The target was a bacterial DUF433 domain-containing protein.

Target sequence: MTSALQKAEVLLQEMSIGEKAQLAKWLTDDLSYRLPGVEKTTGVCGGSACIVRTRIPVWLLVEALHSGASEAQLLLSYPSLRAEDLTNAWAYYRANKVEIDGEIVENESIEV

Starting nanobody, numbered sequentially along its chain: QVQLQESGGGLVQAGGSLRLSCTTSGYTSRRNVISWFRQAPGEEREFVGAIILFDGGTDYADSVEGRFTISRDNAKNTFYLQMNSLKTEDTAVYYCARARDYVELWYLPSVYDVWGQGTQVTVSS

The predicted pose of the binder on its target:
């Protein structure tokens, strides 16, 4: 438990129901761009948003889906994935469309 | 079209080192996986190692891990397989291969759509 969490526990004991409701709203808003099951880690997936436990970037899954792959096909192509990982990837994409669309463009090949 | 050309093969004594090169043409995508496979006479192609281009991650077969290293040149059109502590069992034709899209099954030859012609490595005792 970190020092910040220890301090927060003390404050929570003193807060009213209304103050706790406001804090929950602030936390929800702050975490809206950090959805479960997806993480950005330096040195993993080039720093791109990636399914936890794996080296599979969200942009790769979104591009495949947009190109017509089914979820069943994705689970076969990426055996480390679970069905919930795809749900988390889509939720991340809906919240971060500009980021992910940009990464898809950056990672496309140009054949000469 | 993308083409791959291996070079650097030859005869080397056991315990020695050799560096293979795989030169690509027309290749520009970070979605790709570049891998090395090898094939001894009468055997199927065996996975040696892979480099995943969007993050530079590498993976190796257990038989070569710690002895072989994959790297990429600064111009991004040549991939190297550095082979150290060579054994007679490493004797094979070595191929580089490209998978157009990253999938987790990079150790399977069937996921690769472009192959080089191969370069012979012979390790003598």
């Amino acid at each position: 438990m970190t020092s910040a969490l220890q301090k927060a526990e003390v404050l929570l004991q003193e807060m009213s129901i209304g103050e706790k409701a406001q804090l929950a709203k602030w936390l929800t808003d702050d975490l809206s761009y950090r959805l479960p099951g997806v993480e950005k880690t330096t040195g993993v997936c080039g720093g791109s948003a990636c399914i936890v436990r794996t080296r599979i970037p969200v942009w790769l899954l979104v591009e495949a889906l947009h190109s017509g792959a089914s979820e069943a096909q994705l689970l076969l192509s990426y055996p480390s994935l679970r069905a919930e990982d795809l749900t988390n990837a889509w939720a991340y994409y809906r919240a971060n469309k500009v980021e992910i669309d940009g990464e898809i463009v950056e990672n496309e090949s140009i054949e000469v | 079209q993308v083409q791959l050309q291996e070079s650097g093969g030859g005869l080397v004594q056991a315990g020695g080192s050799l560096r293979l090169s795989c030169t690509t043409s027309g290749y520009t995508s970070r979605r790709n996986v570049i891998s090395w496979f090898r094939q001894a006479p009468g055997e199927e192609r065996e996975f040696v190692g892979a480099i995943i281009l969007f993050d530079g991650g590498t993976d190796y077969a257990d038989s070569v891990e710690g002895r072989f290293t994959i790297s990429r040149d600064n111009a991004k059109n040549t991939f190297y397989l550095q082979m150290n502590s060579l054994k007679t069992e490493d004797t094979a034709v070595y191929y580089c291969a490209r998978a157009r899209d990253y999938v987790e099954l990079w150790y399977l030859p069937s996921v690769y759509d472009v192959w080089g012609q191969g370069t012979q490595v012979t390790v003598s005792s």

All structures and effects were computed rather than measured, with each effect drawn from a comparison of predicted interfaces.

The first design combined T28L in CDR1 with D101V in CDR3, and computed against the starting nanobody, it was positive for binding. Thr28 had only grazed the target's Ser109 and Ile110, whereas Leu28 formed a backbone-to-backbone hydrogen bond with its Glu111. Asp101 had lacked a steady partner, and Val101 brought a nonpolar group into light contact with the target's Leu60 and Tyr78. The comparison did not separate the two mutations, and both were carried forward.

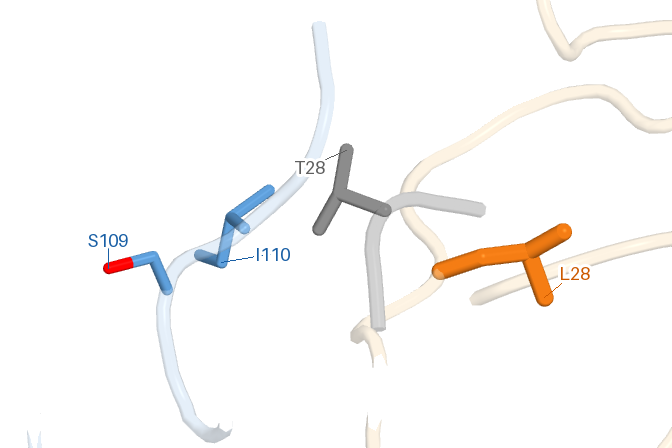
T28L beside target Ser109 and Ile110, with the old side chain in gray, the new one in orange and target residues in blue. In every panel, a dashed line is a polar contact in that particular model; the discussion ignores those that don't recur across predictions.

S29R, when placed in CDR1 of the best design so far, left predicted binding about where it was. Ser29 had brushed the target's Asn107, Glu108 and Ser109, while the longer arginine lay against its Ile110. The new contact brought no evident advantage, and serine stayed.

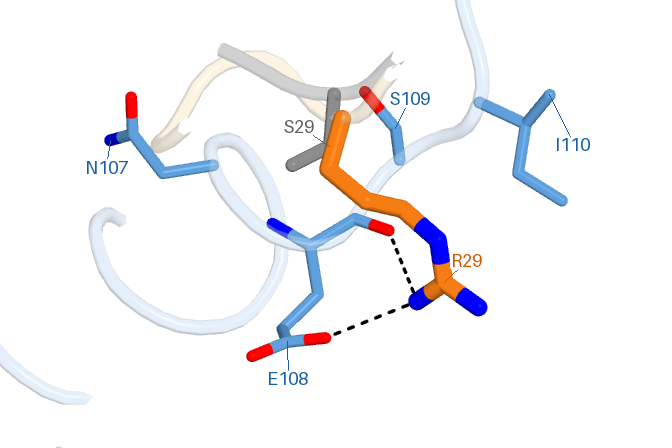
S29R with target residues Asn107 to Ile110.

Scoring of G57H in CDR2 placed it above the best design so far in predicted binding. Glycine had scarcely reached the target's Arg55, but histidine packed against it, and the binder's Phe54 also gained contact with target Cys45. The ring probably supplied a surface that glycine, with no side chain, could not offer. His57 was kept.

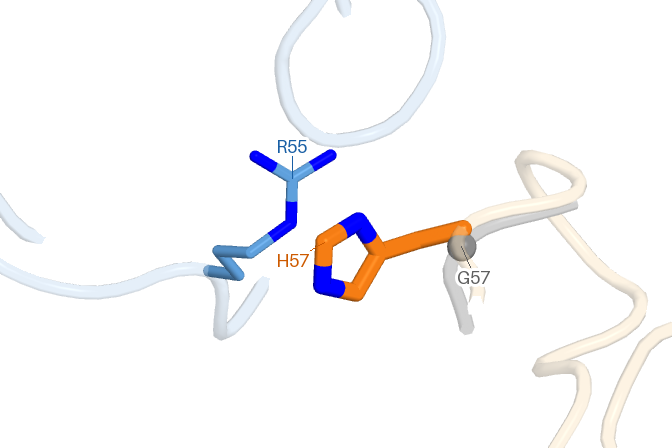
G57H beside target Arg55.

Computed against the best design so far, L105F in CDR3 was negative for binding. Leu105 had rested on the target's Pro79, and phenylalanine touched both that proline and nearby Ser77. The wider contact did not explain the decline, and leucine was retained.

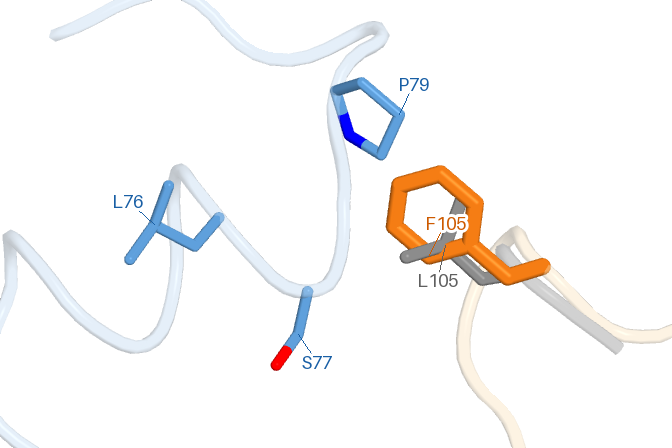
L105F with target Leu76, Ser77 and Pro79.

Introducing Y102H into CDR3 shifted predicted binding sharply for the worse. Tyr102 had packed against the target's Leu60 and Tyr78 and hydrogen-bonded to the latter through its own backbone. Histidine held no steady contact, suggesting that a smaller, more polar ring suited this hydrophobic patch poorly. Tyrosine stayed.

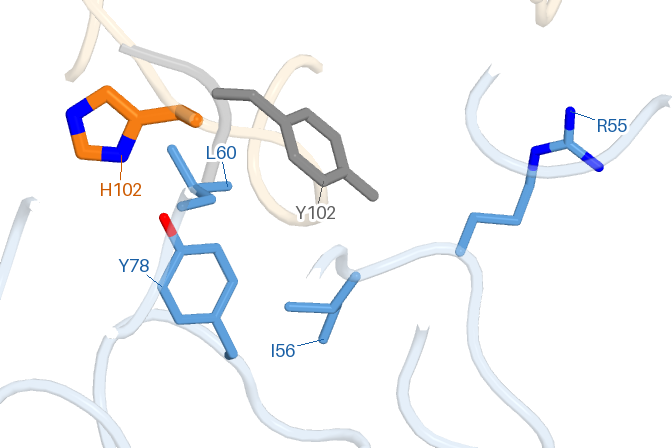
Y102H with target Arg55, Ile56, Leu60 and Tyr78.

The prediction for F54I in CDR2 put it below the best design so far. Phe54 had spanned the target's Cys45, Pro57 and Trp59, and isoleucine reached only the last two. The binder's Arg30 also lost its packing against target Glu111. A broad aromatic ring seemed to cover this surface better than a branched chain, and Phe54 remained.

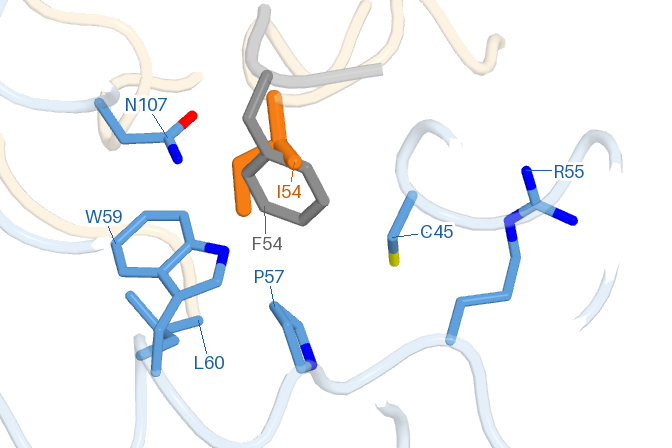
F54I among target residues including Cys45, Pro57 and Trp59.

S29T in CDR1 and D55I in CDR2, computed together, were negative for binding. Asp55 had formed a salt bridge with the target's Arg55 and a hydrogen bond to the backbone of its Cys45, while isoleucine kept only the packing against that cysteine. The binder's Phe54 lost contact with Cys45 too. In CDR1, Thr29 settled against target Glu108, and Arg30 gained a backbone hydrogen bond with target Asn107. Losing aspartate's polar bonds was a plausible cause, but neither mutation was tested alone, and neither was kept.

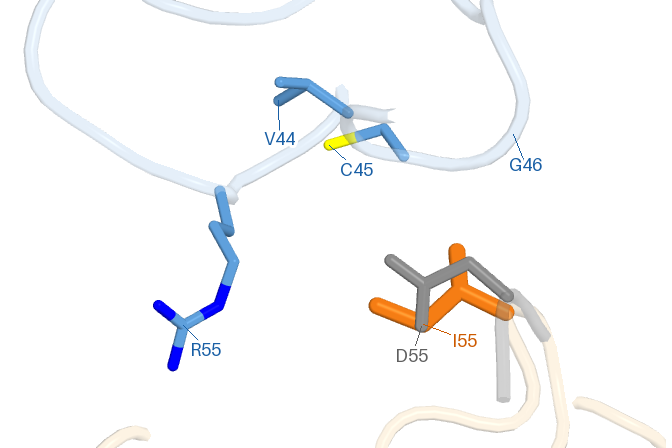
D55I with target Val44, Cys45, Gly46 and Arg55.

Y27R, placed in CDR1, left expected binding essentially unchanged. Tyr27 had leaned on the target's Ile110, whereas arginine only skimmed its Glu111 and formed no salt bridge despite the opposite charges. The tyrosine contact therefore appeared dispensable, though the mutation was not adopted.

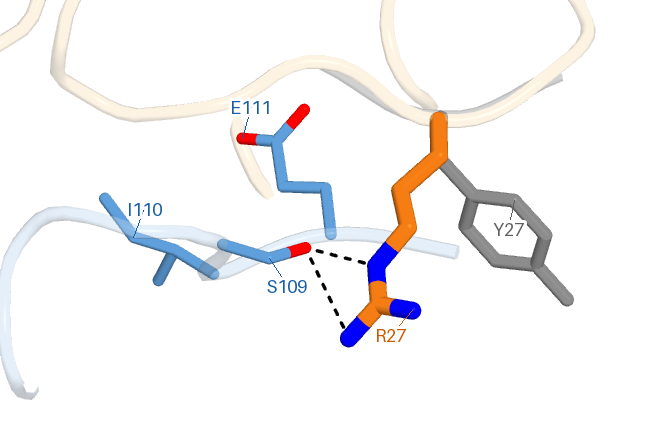
Y27R with target Ser109, Ile110 and Glu111.

Scoring of V103T in CDR3 ranked its predicted binding above that of the best design so far. Valine had packed against the target's Ser77 and Tyr78. Threonine, similar in shape but bearing a hydroxyl, instead hydrogen-bonded to the backbone of that serine. Next door, the binder's Glu104 exchanged packing against target Ile56 for packing against Ser80. A hydrogen bond gained without added bulk may have accounted for the improvement, and Thr103 was carried forward.

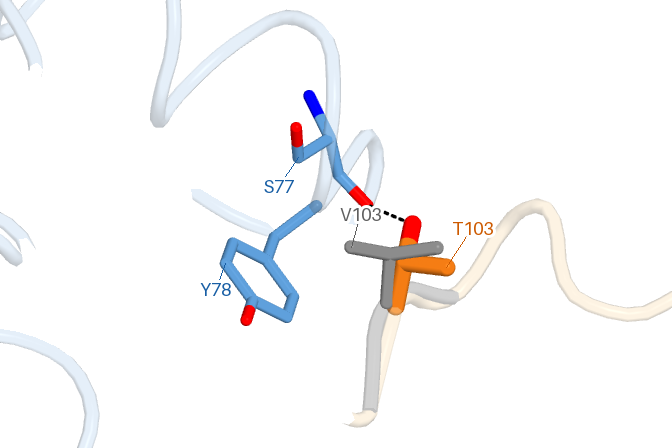
V103T beside target Ser77 and Tyr78.

Computed against the best design so far, the CDR3 pair Y102W and E104K was strongly negative for binding, and the nanobody could not be placed reliably on the target. Glu104 had lain along target Tyr78, Pro79 and Ser80, hydrogen-bonding to the side chain and backbone of Ser80 and pairing backbones with Ser77. Lysine reversed its charge, while tryptophan enlarged the ring that had faced target Leu60 and Tyr78. Either could have been responsible, and both were discarded.

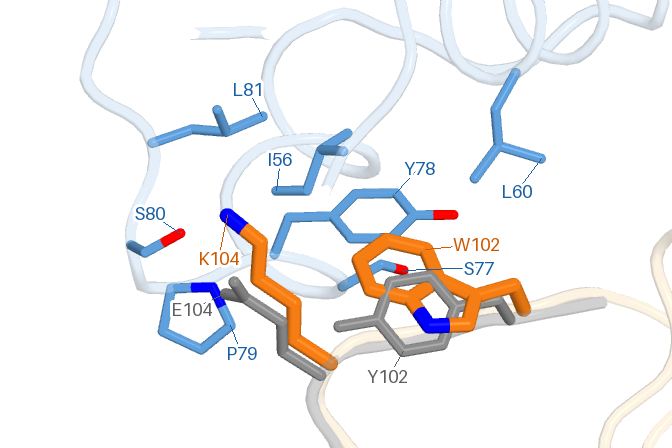
Y102W and E104K laid onto the earlier design's pose, near target Leu60, Tyr78, Pro79 and Ser80.

R31K, when introduced into CDR1, made little difference to predicted binding. Like arginine, lysine lay against the target's Trp59 and formed a salt bridge with its Glu63. It gave up packing against target Asn107 and Glu108 and a backbone bond to Asn107, but added a salt bridge with Glu108. Either long, positive side chain seemed to suit this acidic patch, and Arg31 stayed.

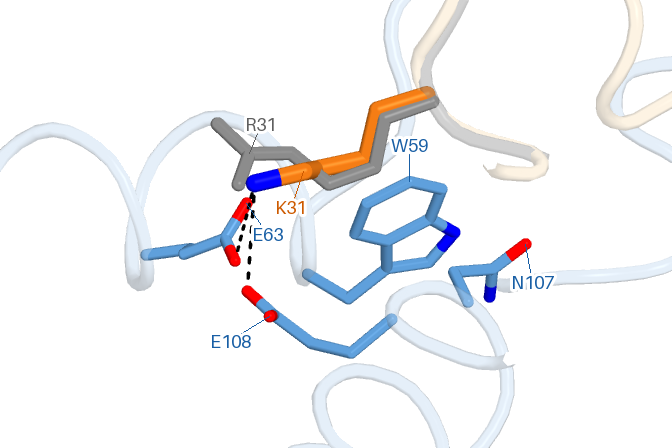
R31K with target Trp59, Glu63, Asn107 and Glu108.

The prediction placed T103H in CDR3 below the best design so far. Histidine packed against target Ser77 and Tyr78, much as valine had, and the binder's Glu104 returned to target Ile56. The hydrogen bond from position 103 to the Ser77 backbone was gone, supporting the inference that it mattered more here than packing. Threonine was retained.

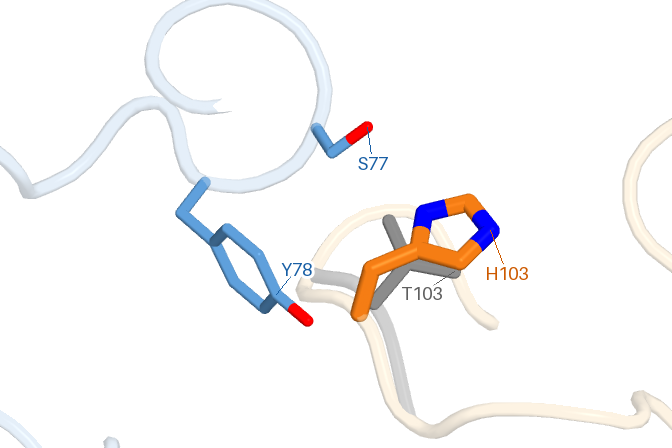
T103H beside target Ser77 and Tyr78.

V101D, which restored the starting residue in CDR3, was computed to be strongly negative for binding. Val101 had only brushed the target's Leu60 and Tyr78, yet with aspartate no dependable arrangement of the complex emerged. Such light contacts could hardly explain the loss, which may have reflected the cost of putting a charge beside a hydrophobic patch, or a change in loop shape. Valine stayed, and the result suggested that D101V had contributed to the first design's gain.

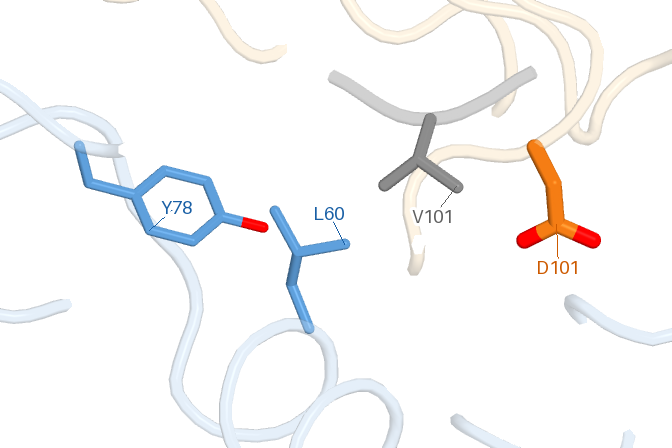
V101D beside target Leu60 and Tyr78.

T103V and E104V, placed together in CDR3, shifted predicted binding very unfavorably and left the nanobody's position uncertain. The valines removed the hydroxyl and carboxylate that had bonded to target Ser77 and Ser80, respectively. Earlier designs had docked with Val103, so the loss of Glu104 was the likelier main cause. Neither mutation was kept.

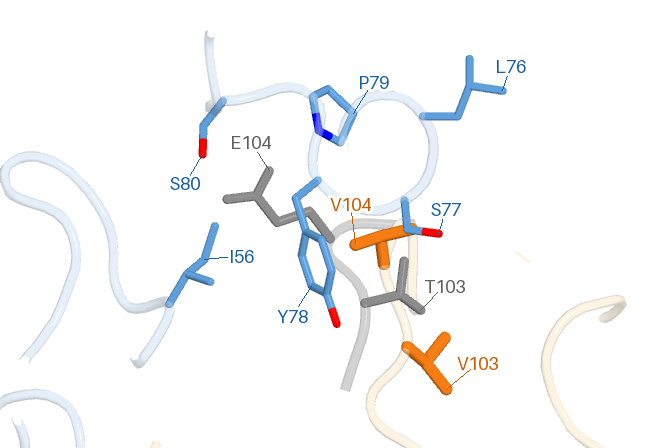
T103V and E104V laid onto the earlier design's pose, near target Ser77, Tyr78, Pro79 and Ser80.

Scoring of E104H alone put its predicted binding far below that of the best design so far, with no trustworthy model of the complex. A carboxylate can accept hydrogen bonds from a serine's hydroxyl and backbone at once, and histidine probably could not reproduce that arrangement at target Ser80. Glu104 remained.

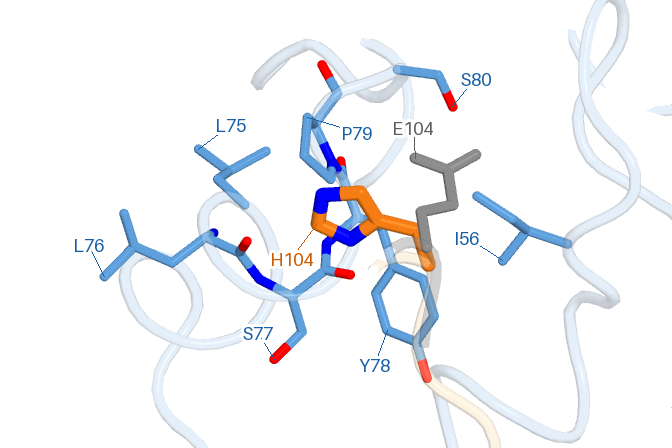
E104H laid onto the earlier design's pose, near target Ile56 and residues Ser77 to Ser80.

Computed against the best design so far, R30Y in CDR1 with Y102I in CDR3 was heavily negative for binding. Arg30 had hydrogen-bonded to target Asn107 and packed against it and Glu111, while Tyr102 had covered target Leu60 and Tyr78. The design gave no reliable pose and was set aside. The outcome echoed the earlier sensitivity of position 102, although the share due to R30Y was unknown.

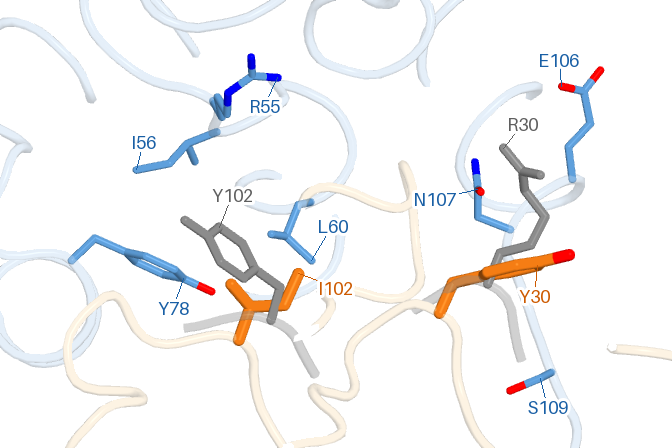
R30Y and Y102I among target residues including Leu60, Tyr78 and Asn107.

L28D, when placed in CDR1, moved predicted binding in an unfavorable direction. Leucine's backbone hydrogen bond with target Glu111 gave way to a negative charge close to that glutamate. The binder's Arg30 also lost contact with Glu111, while its Glu104 gained contact with target Ile56. Repulsion between the carboxylates was the likely explanation, and leucine stayed.

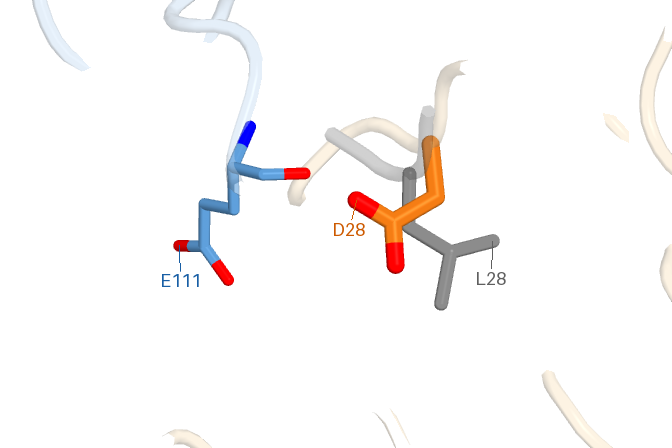
L28D beside target Glu111.

The prediction for L28F in CDR1 with T103D in CDR3 ranked it far below the best design so far. Leu28 and Thr103 had bonded to the backbones of target Glu111 and Ser77, and their replacements could not be located with confidence. Phenylalanine added bulk, and aspartate lacked threonine's hydrogen-bond donor, but their effects could not be separated. Both were dropped.

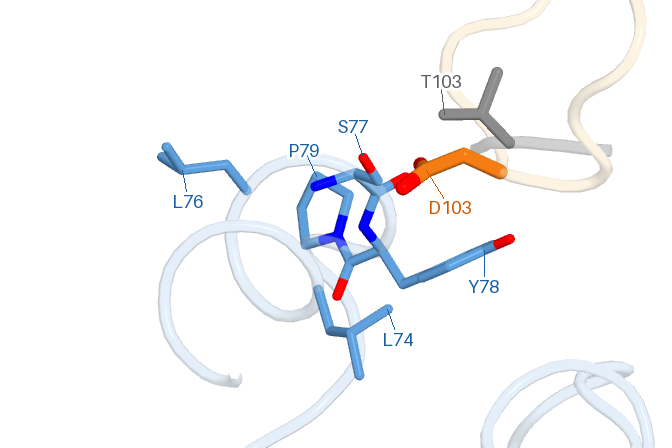
T103D laid onto the earlier design's pose, near target Leu76, Ser77, Tyr78 and Pro79.

The best design overall carried T28L, G57H, D101V and V103T. Its predicted binding was far better than that of the starting nanobody, and its interface was modelled with moderate confidence.

Final sequence: QVQLQESGGGLVQAGGSLRLSCTTSGYLSRRNVISWFRQAPGEEREFVGAIILFDGHTDYADSVEGRFTISRDNAKNTFYLQMNSLKTEDTAVYYCARARVYTELWYLPSVYDVWGQGTQVTVSS

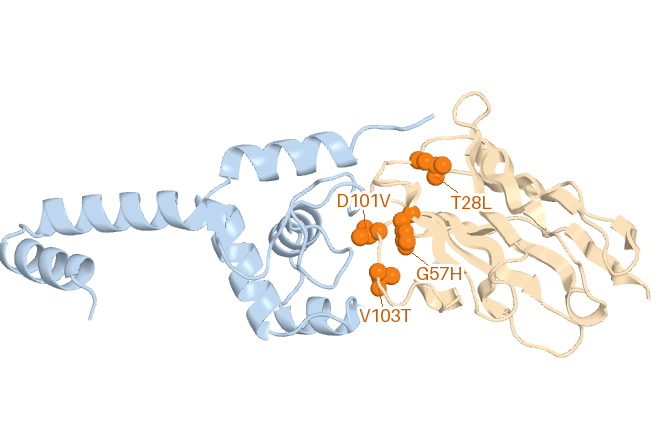
The whole final complex, with the target in pale blue, the binder in pale orange and the side chains that differ from the start as orange spheres.

The predictions were most demanding in CDR3. They favored nonpolar Val101 and aromatic Tyr102 beside the target's Leu60 and Tyr78, the small hydroxyl-bearing Thr103 at its Ser77 backbone, and the carboxylate of Glu104 at its Ser80. Against target Pro79, leucine was preferred to phenylalanine at position 105.

In CDR2 they favored the ring of Phe54 across target Cys45, Pro57 and Trp59, with His57 and, less certainly, Asp55 engaging target Arg55. In CDR1 they favored leucine over aspartate at position 28, accepted arginine or lysine at 31 near target Glu63 and Glu108, and were indifferent to arginine at 27 or 29. Above all, they weighed against aspartate at 101 and against replacing Tyr102 or Glu104.